Mutational analysis of a nanobody designed against the pyocin activator protein PrtN

The target was PrtN from Gammaproteobacteria, with the sequence: MKMNDVEVLTVALEGDLLKLHGPIMTGDHLLKALGYASQEALRQSIVRNTVPVPVFKMEKRRGYFVLVKDVANYLAQRRYAIKAGGSYID

The starting binder was a nanobody (VHH) with the sequence: QWQLVESGGGLVQAGGSLRLSCTASGFTIGDFGVGWYRQTAGNEREWVAFINVSGGILYADSVKGRFTISRDNAKNTVYLQMNSLKPEDTAVYYCAAFNTLRGLTSWGQGTPVTVSS

In silico complex, binder last:
């Protein structure tokens, strides 16, 4: 797998996600982007420190937040990890 | 109906410059990420430069500092300014537009560039 493929897809995804969401994602969009079935599932993942991207809180705002840049990078890496191996991520 | 047309290619001496254009018809190019690619006979297309929907830019190492990608939404066009051209830059240049979230991809027909020594 070429490094350029992941970088290009990351930049492409970031651009598209920024247009839709701005620089951060939260609520249902965060759940769908990371594949959590519910807020409860996300909460459990946070407690176990198994969320695949950094999750943070913002002062005086409810809920959990992630950066679009981190989501884009994560998704790009997952996409090419599968393609490089054909069937499974090591 | 939806088309991308590359133009601006030609023959130029090493050290010279060319500006390639990628013009969309039938759709708004500003709604898509746009990449420039190049291909020589018998080889896979090589990525050269990319501009995303929000204006983020990335270059391949082989062209960084020499090539500049830009977008003019009023003309529905993406440009590739190629400076300090080398014989190794000789290829057919293609642009492609896509939106990774919707799975759309469109390619142009290509514009040949020849850099002589």
């Amino acid at each position: 797998m070429k490094m350029n493929d992941v970088e290009v897809l990351t930049v492409a995804l970031e651009g598209d996600l920024l247009k839709l969401h701005g620089p951060i994602m939260t609520g249902d969009h965060l759940l769908k982007a990371l594949g959590y079935a519910s807020q409860e599932a996300l909460r459990q993942s946070i407690v176990r420190n198994t969320v695949p991207v950094p999750v943070f809180k913002m002062e005086k705002r409810r809920g959990y937040f992630v950066l679009v840049k981190d989501v884009a990078n994560y998704l790009a890496q997952r996409r090419y990890a599968i393609k490089a191996g054909g069937s499974y991520i090591d | 109906q939806w088309q991308l047309v590359e133009s601006g290619g030609g023959l130029v001496q090493a050290g010279g410059s060319l500006r390639l254009s990628c013009t969309a018809s039938g759709f708004t190019i500003g709604d898509f990420g746009v990449g420039w690619y190049r291909q020589t006979a018998g080889n896979e297309r090589e990525w050269v430069a990319f501009i995303n929907v929000s204006g983020g830019i990335l270059y391949a190492d082989s062209v960084k500092g020499r090539f500049t990608i830009s977008r003019d939404n009023a003309k529905n066009t993406v440009y590739l300014q190629m400076n300090s051209l080398k014989p190794e830059d000789t290829a057919v240049y293609y642009c492609a537009a896509f939106n990774t979230l919707r799975g759309l991809t469109s390619w142009g027909q290509g514009t040949p560039v020849t850099v002589s020594s």

The site was a helical stretch near the target's N terminus. Binder framework residue W47 and CDR2 residues F50 and L58 together covered target N4, E7, V8, V11 and A12. Binder N52 and S54 hydrogen-bonded to the target backbone, while in CDR3, T100 hydrogen-bonded to target D16 and L101 reached target L17 and L20. All structures and binding outcomes described here were computed, and none was measured.

Each candidate was made from, and compared with, the best design so far, called the template. Numbering was sequential along each chain and followed no antibody scheme.

Candidate 1 carried G56I in CDR2 and underperformed the starting design in silico. The glycine had only grazed target V11, and with isoleucine the binder could not be placed reliably. A branched side chain may have crowded the interface or disfavored a loop shape open to glycine.

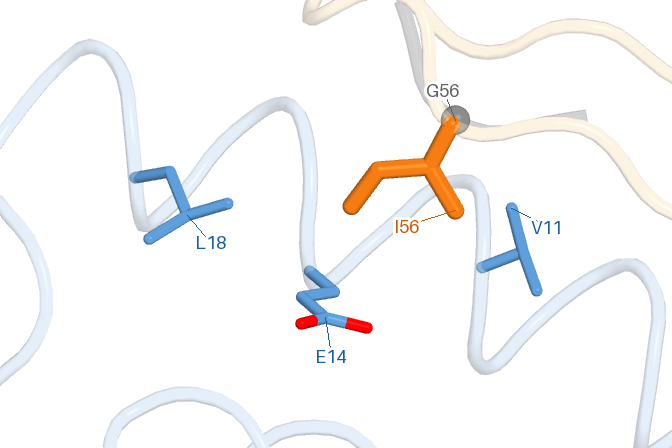
Binder G56I with target V11, E14 and L18, showing the old side chain in gray, the new one in orange and target residues in blue. Dashes in these pictures mark polar contacts in a single prediction; the discussion ignores those that don't recur across predictions.

Candidate 2, L101E in CDR3, was predicted to bind more weakly than the template. The leucine had rested against target D16, L17 and L20, whereas the mutant had no dependable binding geometry. Glutamate probably suited neither the two nonpolar leucines nor the like-charged aspartate.

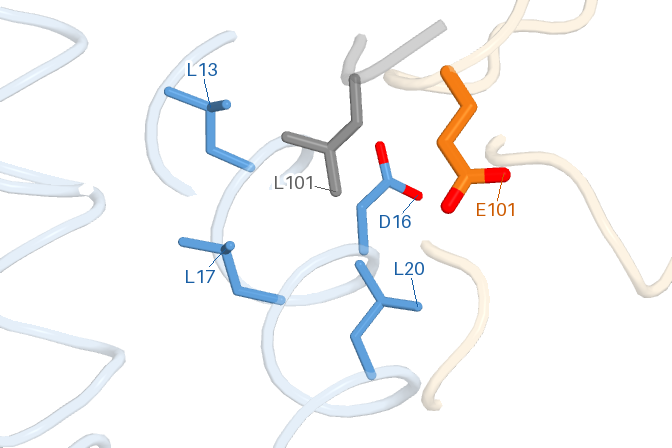
Binder L101E, overlaid on the template's pose, with target L13, D16, L17 and L20.

Candidate 3 put the opposite charge there, L101K, and also underperformed in silico. Although lysine could in principle pair with target D16, no convincing complex emerged. This suggested that either charge was a poor match for target L17 and L20.

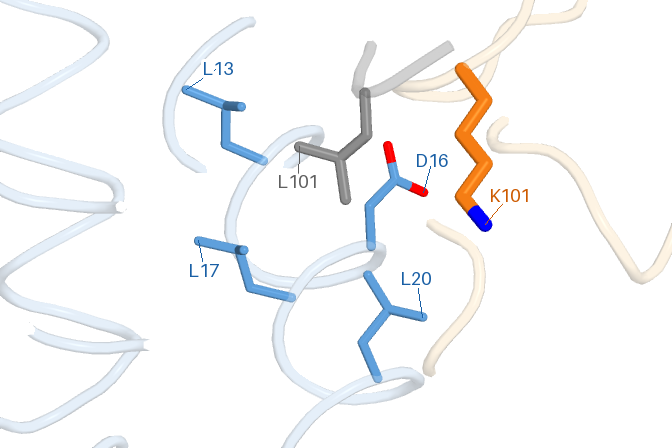
Binder L101K, overlaid on the template's pose, with target L13, D16, L17 and L20.

Candidate 4 combined G30Y in CDR1 with N52M in CDR2, and predicted binding weakened. Binder G30 had made no lasting contact, but N52 had hydrogen-bonded to the backbone of target V11 and lain against V11 and G15. Methionine's side chain could not replace that bond, a plausible reason for the mutant's uncertain placement, although the two mutations were not separated.

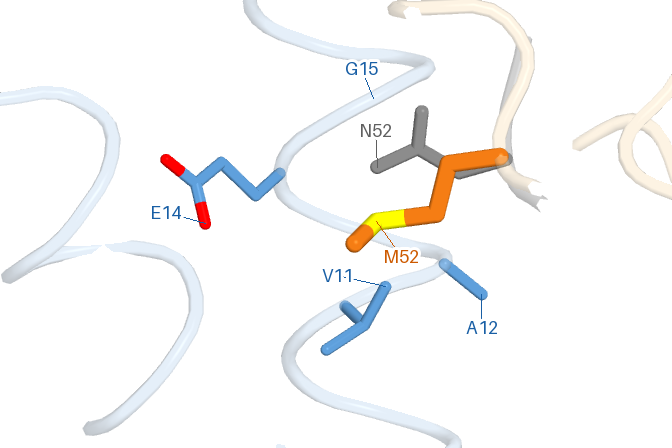
Binder N52M, overlaid on the template's pose, with target V11, A12, E14 and G15.

With D31I in CDR1, candidate 5 underperformed in silico. The aspartate had touched target K19 only lightly, yet the mutant lacked a well-defined pose. Removing a negative charge near that lysine may have cost an electrostatic attraction.

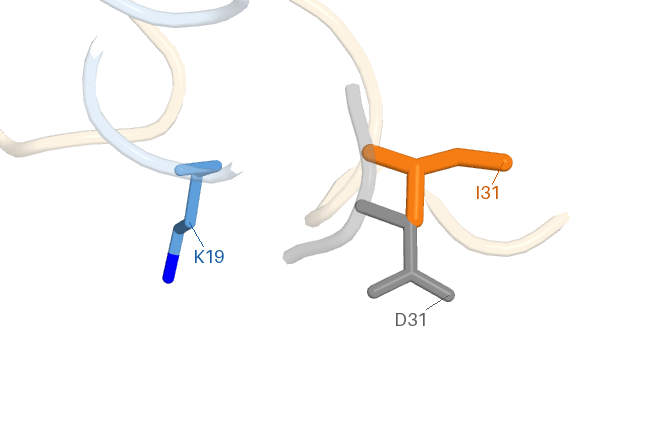
Binder D31I with target K19.

Candidate 6 paired F50V with L58Q in CDR2 and was predicted to bind more weakly. Binder F50 had covered target V8, V11 and A12, and binder L58 had covered target E7, V8 and V11. The new contacts could not be assigned, but shrinking one side chain and making the other polar likely eroded their shared hydrophobic patch.

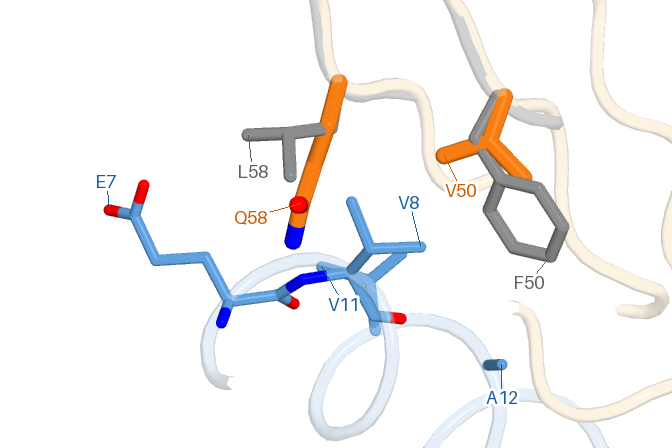
Binder F50V and L58Q, overlaid on the template's pose, with target E7, V8, V11 and A12.

Candidate 7, G56S, underperformed the template in silico. The glycine's faint contact with target V11 gave way to an unresolved binding mode. That even serine was disfavored pointed to very limited room or to a backbone conformation requiring glycine.

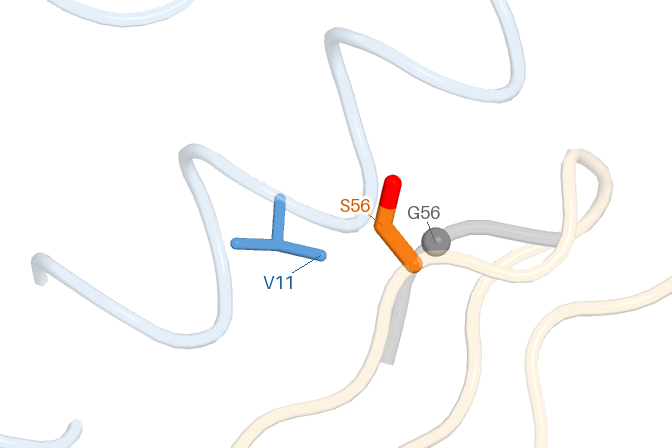
Binder G56S with target V11.

The L58M mutation in candidate 8 weakened predicted binding. Leucine had fitted against target E7, V8 and V11, and the methionine variant could not be positioned with confidence. Both residues are nonpolar, so leucine's branched, less flexible shape may have mattered.

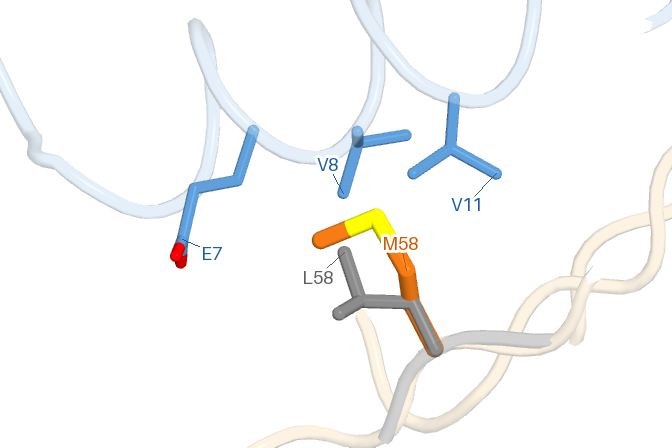
Binder L58M, overlaid on the template's pose, with target E7, V8 and V11.

Candidate 9 introduced F50P and underperformed in silico, yielding no trustworthy complex. Proline removed the aromatic ring that had spanned target V8, V11 and A12. Lacking a backbone NH, it may also have disturbed the strand leading into the CDR2 loop.

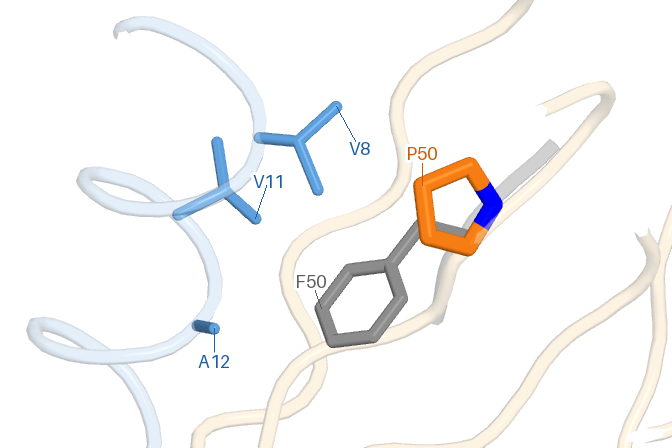
Binder F50P, overlaid on the template's pose, with target V8, V11 and A12.

Candidate 10, V53L in CDR2, was predicted to bind more weakly. Valine had leaned on target K19, while the leucine's contacts remained undetermined. The longer side chain was possibly too large for the space beside the target helix.

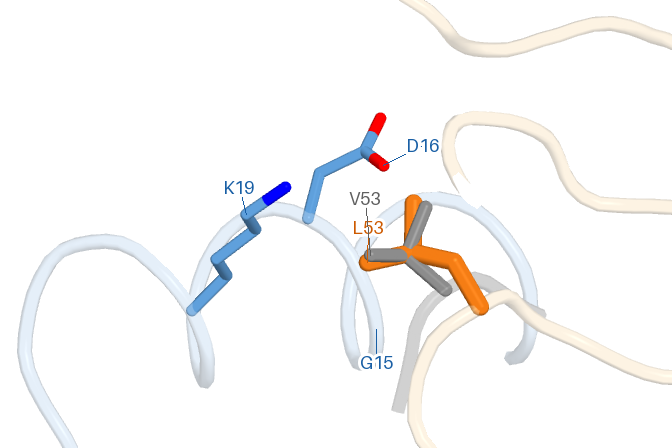
Binder V53L with target G15, D16 and K19.

In candidate 11, G56W underperformed in silico. A large ring replaced the glycine that had skimmed target V11, and no reliable arrangement was found. As with isoleucine and serine, crowding or backbone strain was a reasonable explanation.

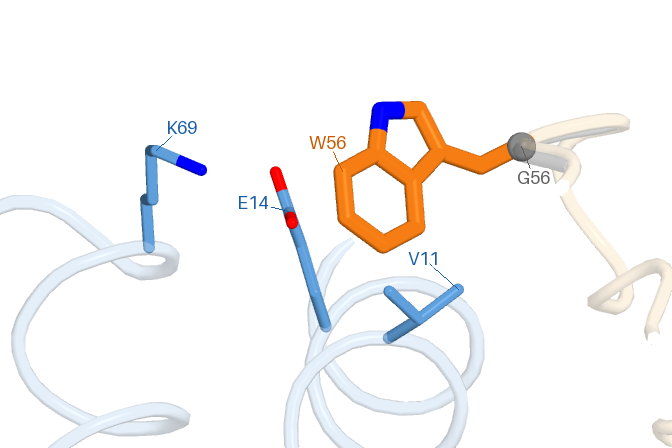
Binder G56W, overlaid on the template's pose, with target V11, E14 and K69.

Candidate 12 carried G56A and L58V, and was predicted to bind more weakly, with an uncertain pose. Alanine added a methyl group near target V11, and valine shortened the side chain that had reached target E7, V8 and V11. Either could have been responsible, since both positions had been sensitive to single mutations.

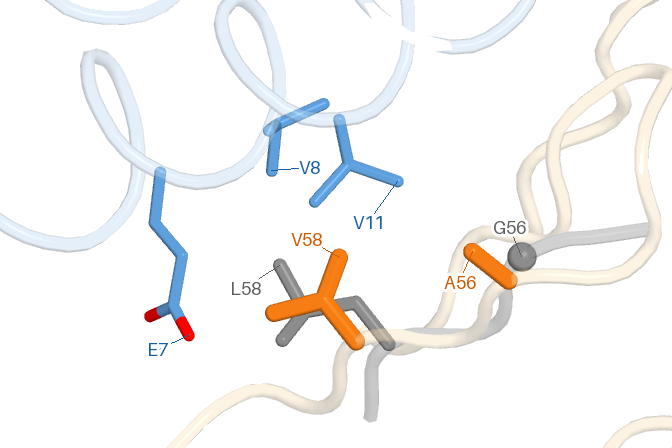
Binder L58V and G56A with target E7, V8 and V11.

Candidate 13, L101V, performed about as well as the template in silico and was not retained. Valine kept none of leucine's steady contacts with target D16, L17 and L20, while binder V53 gained a contact with target G15. The leucine's packing thus seemed dispensable, and the glutamate and lysine variants had more likely suffered from what they introduced.

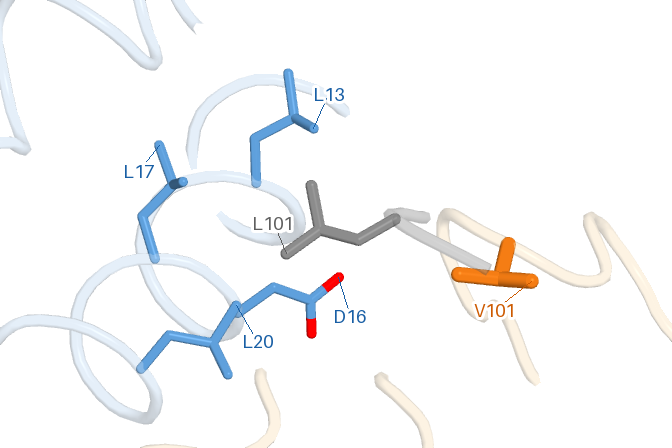
Binder L101V with target L13, D16, L17 and L20.

Candidate 14 combined V53S in CDR2 with N99H in CDR3 and outperformed the starting design in silico, becoming the template. Serine preserved valine's contact with target K19 and added hydrogen bonds to target D16 and the backbone of target G15. Histidine, like the asparagine before it, only brushed target D16. The new bonds offered a plausible explanation, but the gain could not be assigned to either mutation alone.

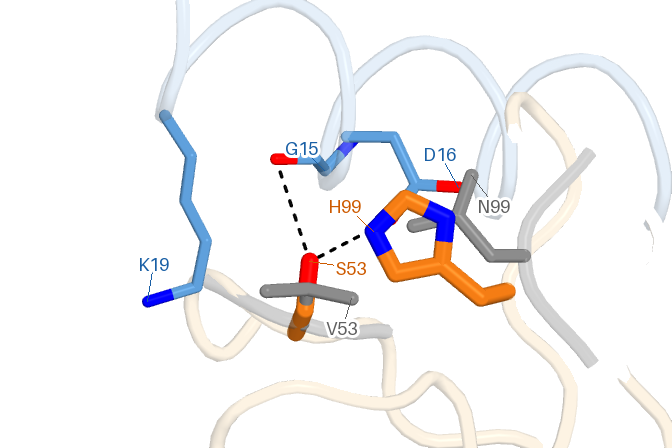
Binder V53S and N99H with target G15, D16 and K19.

Candidate 15 added S54V in CDR2 and was predicted to bind more tightly, so it replaced the template. The serine had hydrogen-bonded to the backbone of target G15 and touched G15 and L18; valine lay against target K19 instead. The backbone of binder G30 gained a hydrogen bond to that lysine, while binder S53 lost both of its recently formed bonds. Nonpolar contact with the lysine's aliphatic stem, together with the new CDR1 bond, apparently outweighed these losses.

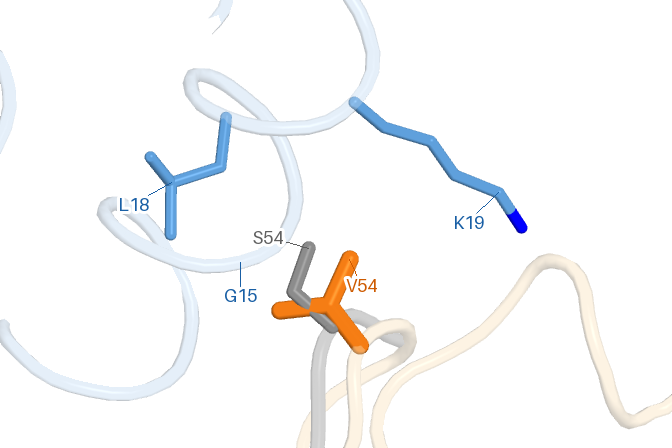
Binder S54V with target G15, L18 and K19.

Candidate 16, F98V in CDR3, outperformed that template in silico and was carried forward. Binder F98 had contacted target A12 in the starting design but by now had no stable partner, and valine made only marginal contact with target D16. Elsewhere, binder V54 gained packing against target L18. The valine's own contacts did not explain the result; a smaller side chain may have let the neighboring loops settle differently.

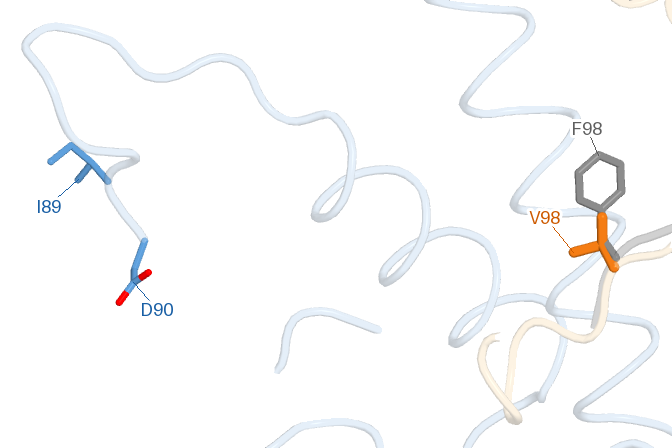
Binder F98V with target I89 and D90.

Candidate 17 carried G30D and the reversion H99N, and roughly matched the template in silico, so neither was kept. Binder residue 30 retained its hydrogen bond to target K19, consistent with that bond using the backbone. Asparagine had less contact with target D16 than histidine had by this stage. Binder S53 regained its bond to the target G15 backbone, and binder V54 lost contact with target K19, so small effects may have cancelled.

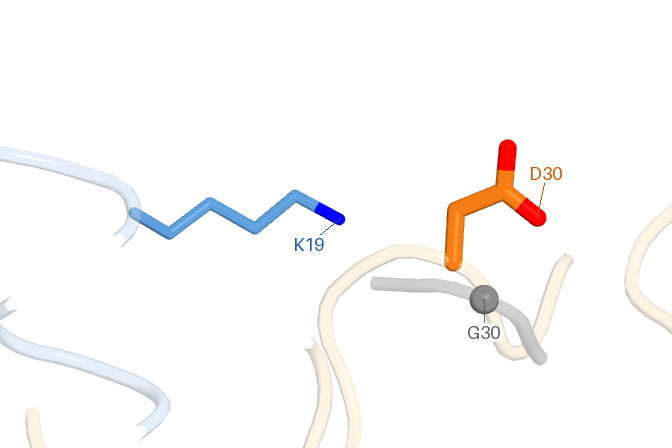
Binder G30D with target K19.

Candidate 18, with F50N and N52R, was predicted to bind far more weakly and had no credible pose. It removed both the ring covering target V8, V11 and A12 and the asparagine bonded to the target V11 backbone. A polar amide over a hydrophobic patch and a long, charged arginine close to the helix were probably both unsuitable, though their shares of the loss were unknown.

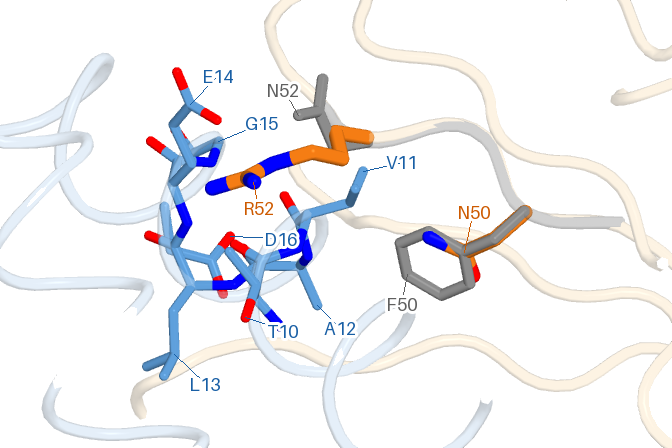
Binder N52R and F50N, overlaid on the template's pose, with target T10 through D16.

Candidate 19 joined N52P to L101R and underperformed by a wide margin in silico, leaving its interface undefined. Proline could not supply asparagine's bond to the target V11 backbone and may have distorted CDR2. Arginine put a charge where leucine had met target D16 and L17, recalling the earlier charged variants. Either or both could have caused the drop.

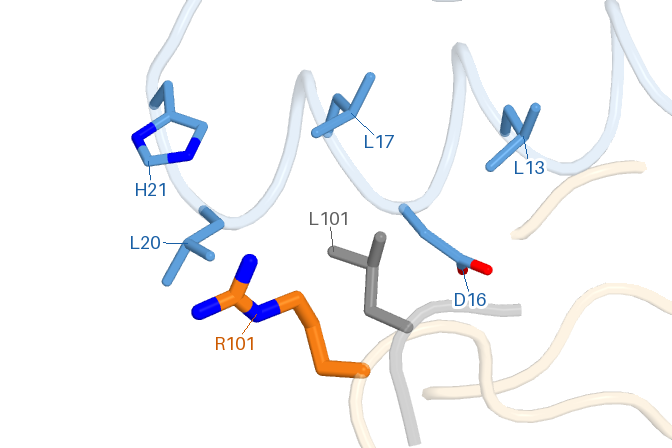
Binder L101R, overlaid on the template's pose, with target L13, D16, L17, L20 and H21.

The best design overall was candidate 16, which carried V53S, S54V, F98V and N99H. It far outperformed the starting design in silico, and its interface was predicted with confidence. Its sequence was: QWQLVESGGGLVQAGGSLRLSCTASGFTIGDFGVGWYRQTAGNEREWVAFINSVGGILYADSVKGRFTISRDNAKNTVYLQMNSLKPEDTAVYYCAAVHTLRGLTSWGQGTPVTVSS

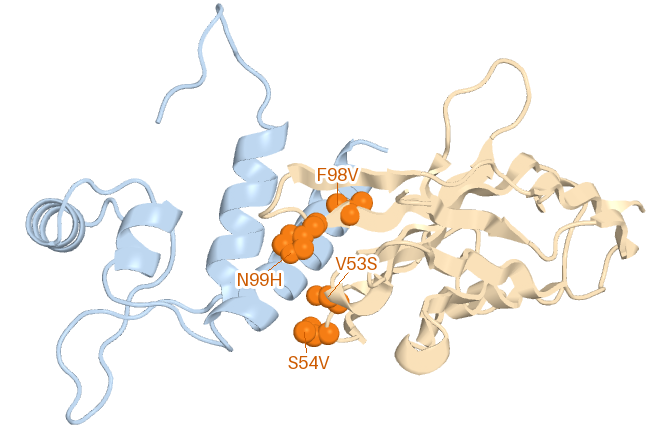
The final complex, with the target in pale blue, the binder in pale orange and side chains that differ from the start as orange spheres.

Taken together, the predictions favored a binder that covered target V8, V11 and A12 with aromatic and branched nonpolar side chains, here W47, F50 and L58. Beside this patch, short polar side chains supplied hydrogen bonds, from binder N52 to the target V11 backbone and from binder T100 to target D16, although T100, like W47, was never varied. Binder H99 and L101 also lay against target D16, with L101 reaching target L17. Target K19 was held by a backbone hydrogen bond from binder G30, a salt bridge from binder D31 and nonpolar contact from binder V54, which also covered target L18.

Within the binder, the predictions further favored glycine at 56, valine at 54 and 98, and serine at 53 as tested alongside H99, while accepting leucine or valine at 101. They disfavored every side chain tried at 56, charge at 101, leucine at 53, isoleucine in place of the acidic D31, and every candidate that replaced F50, N52 or L58.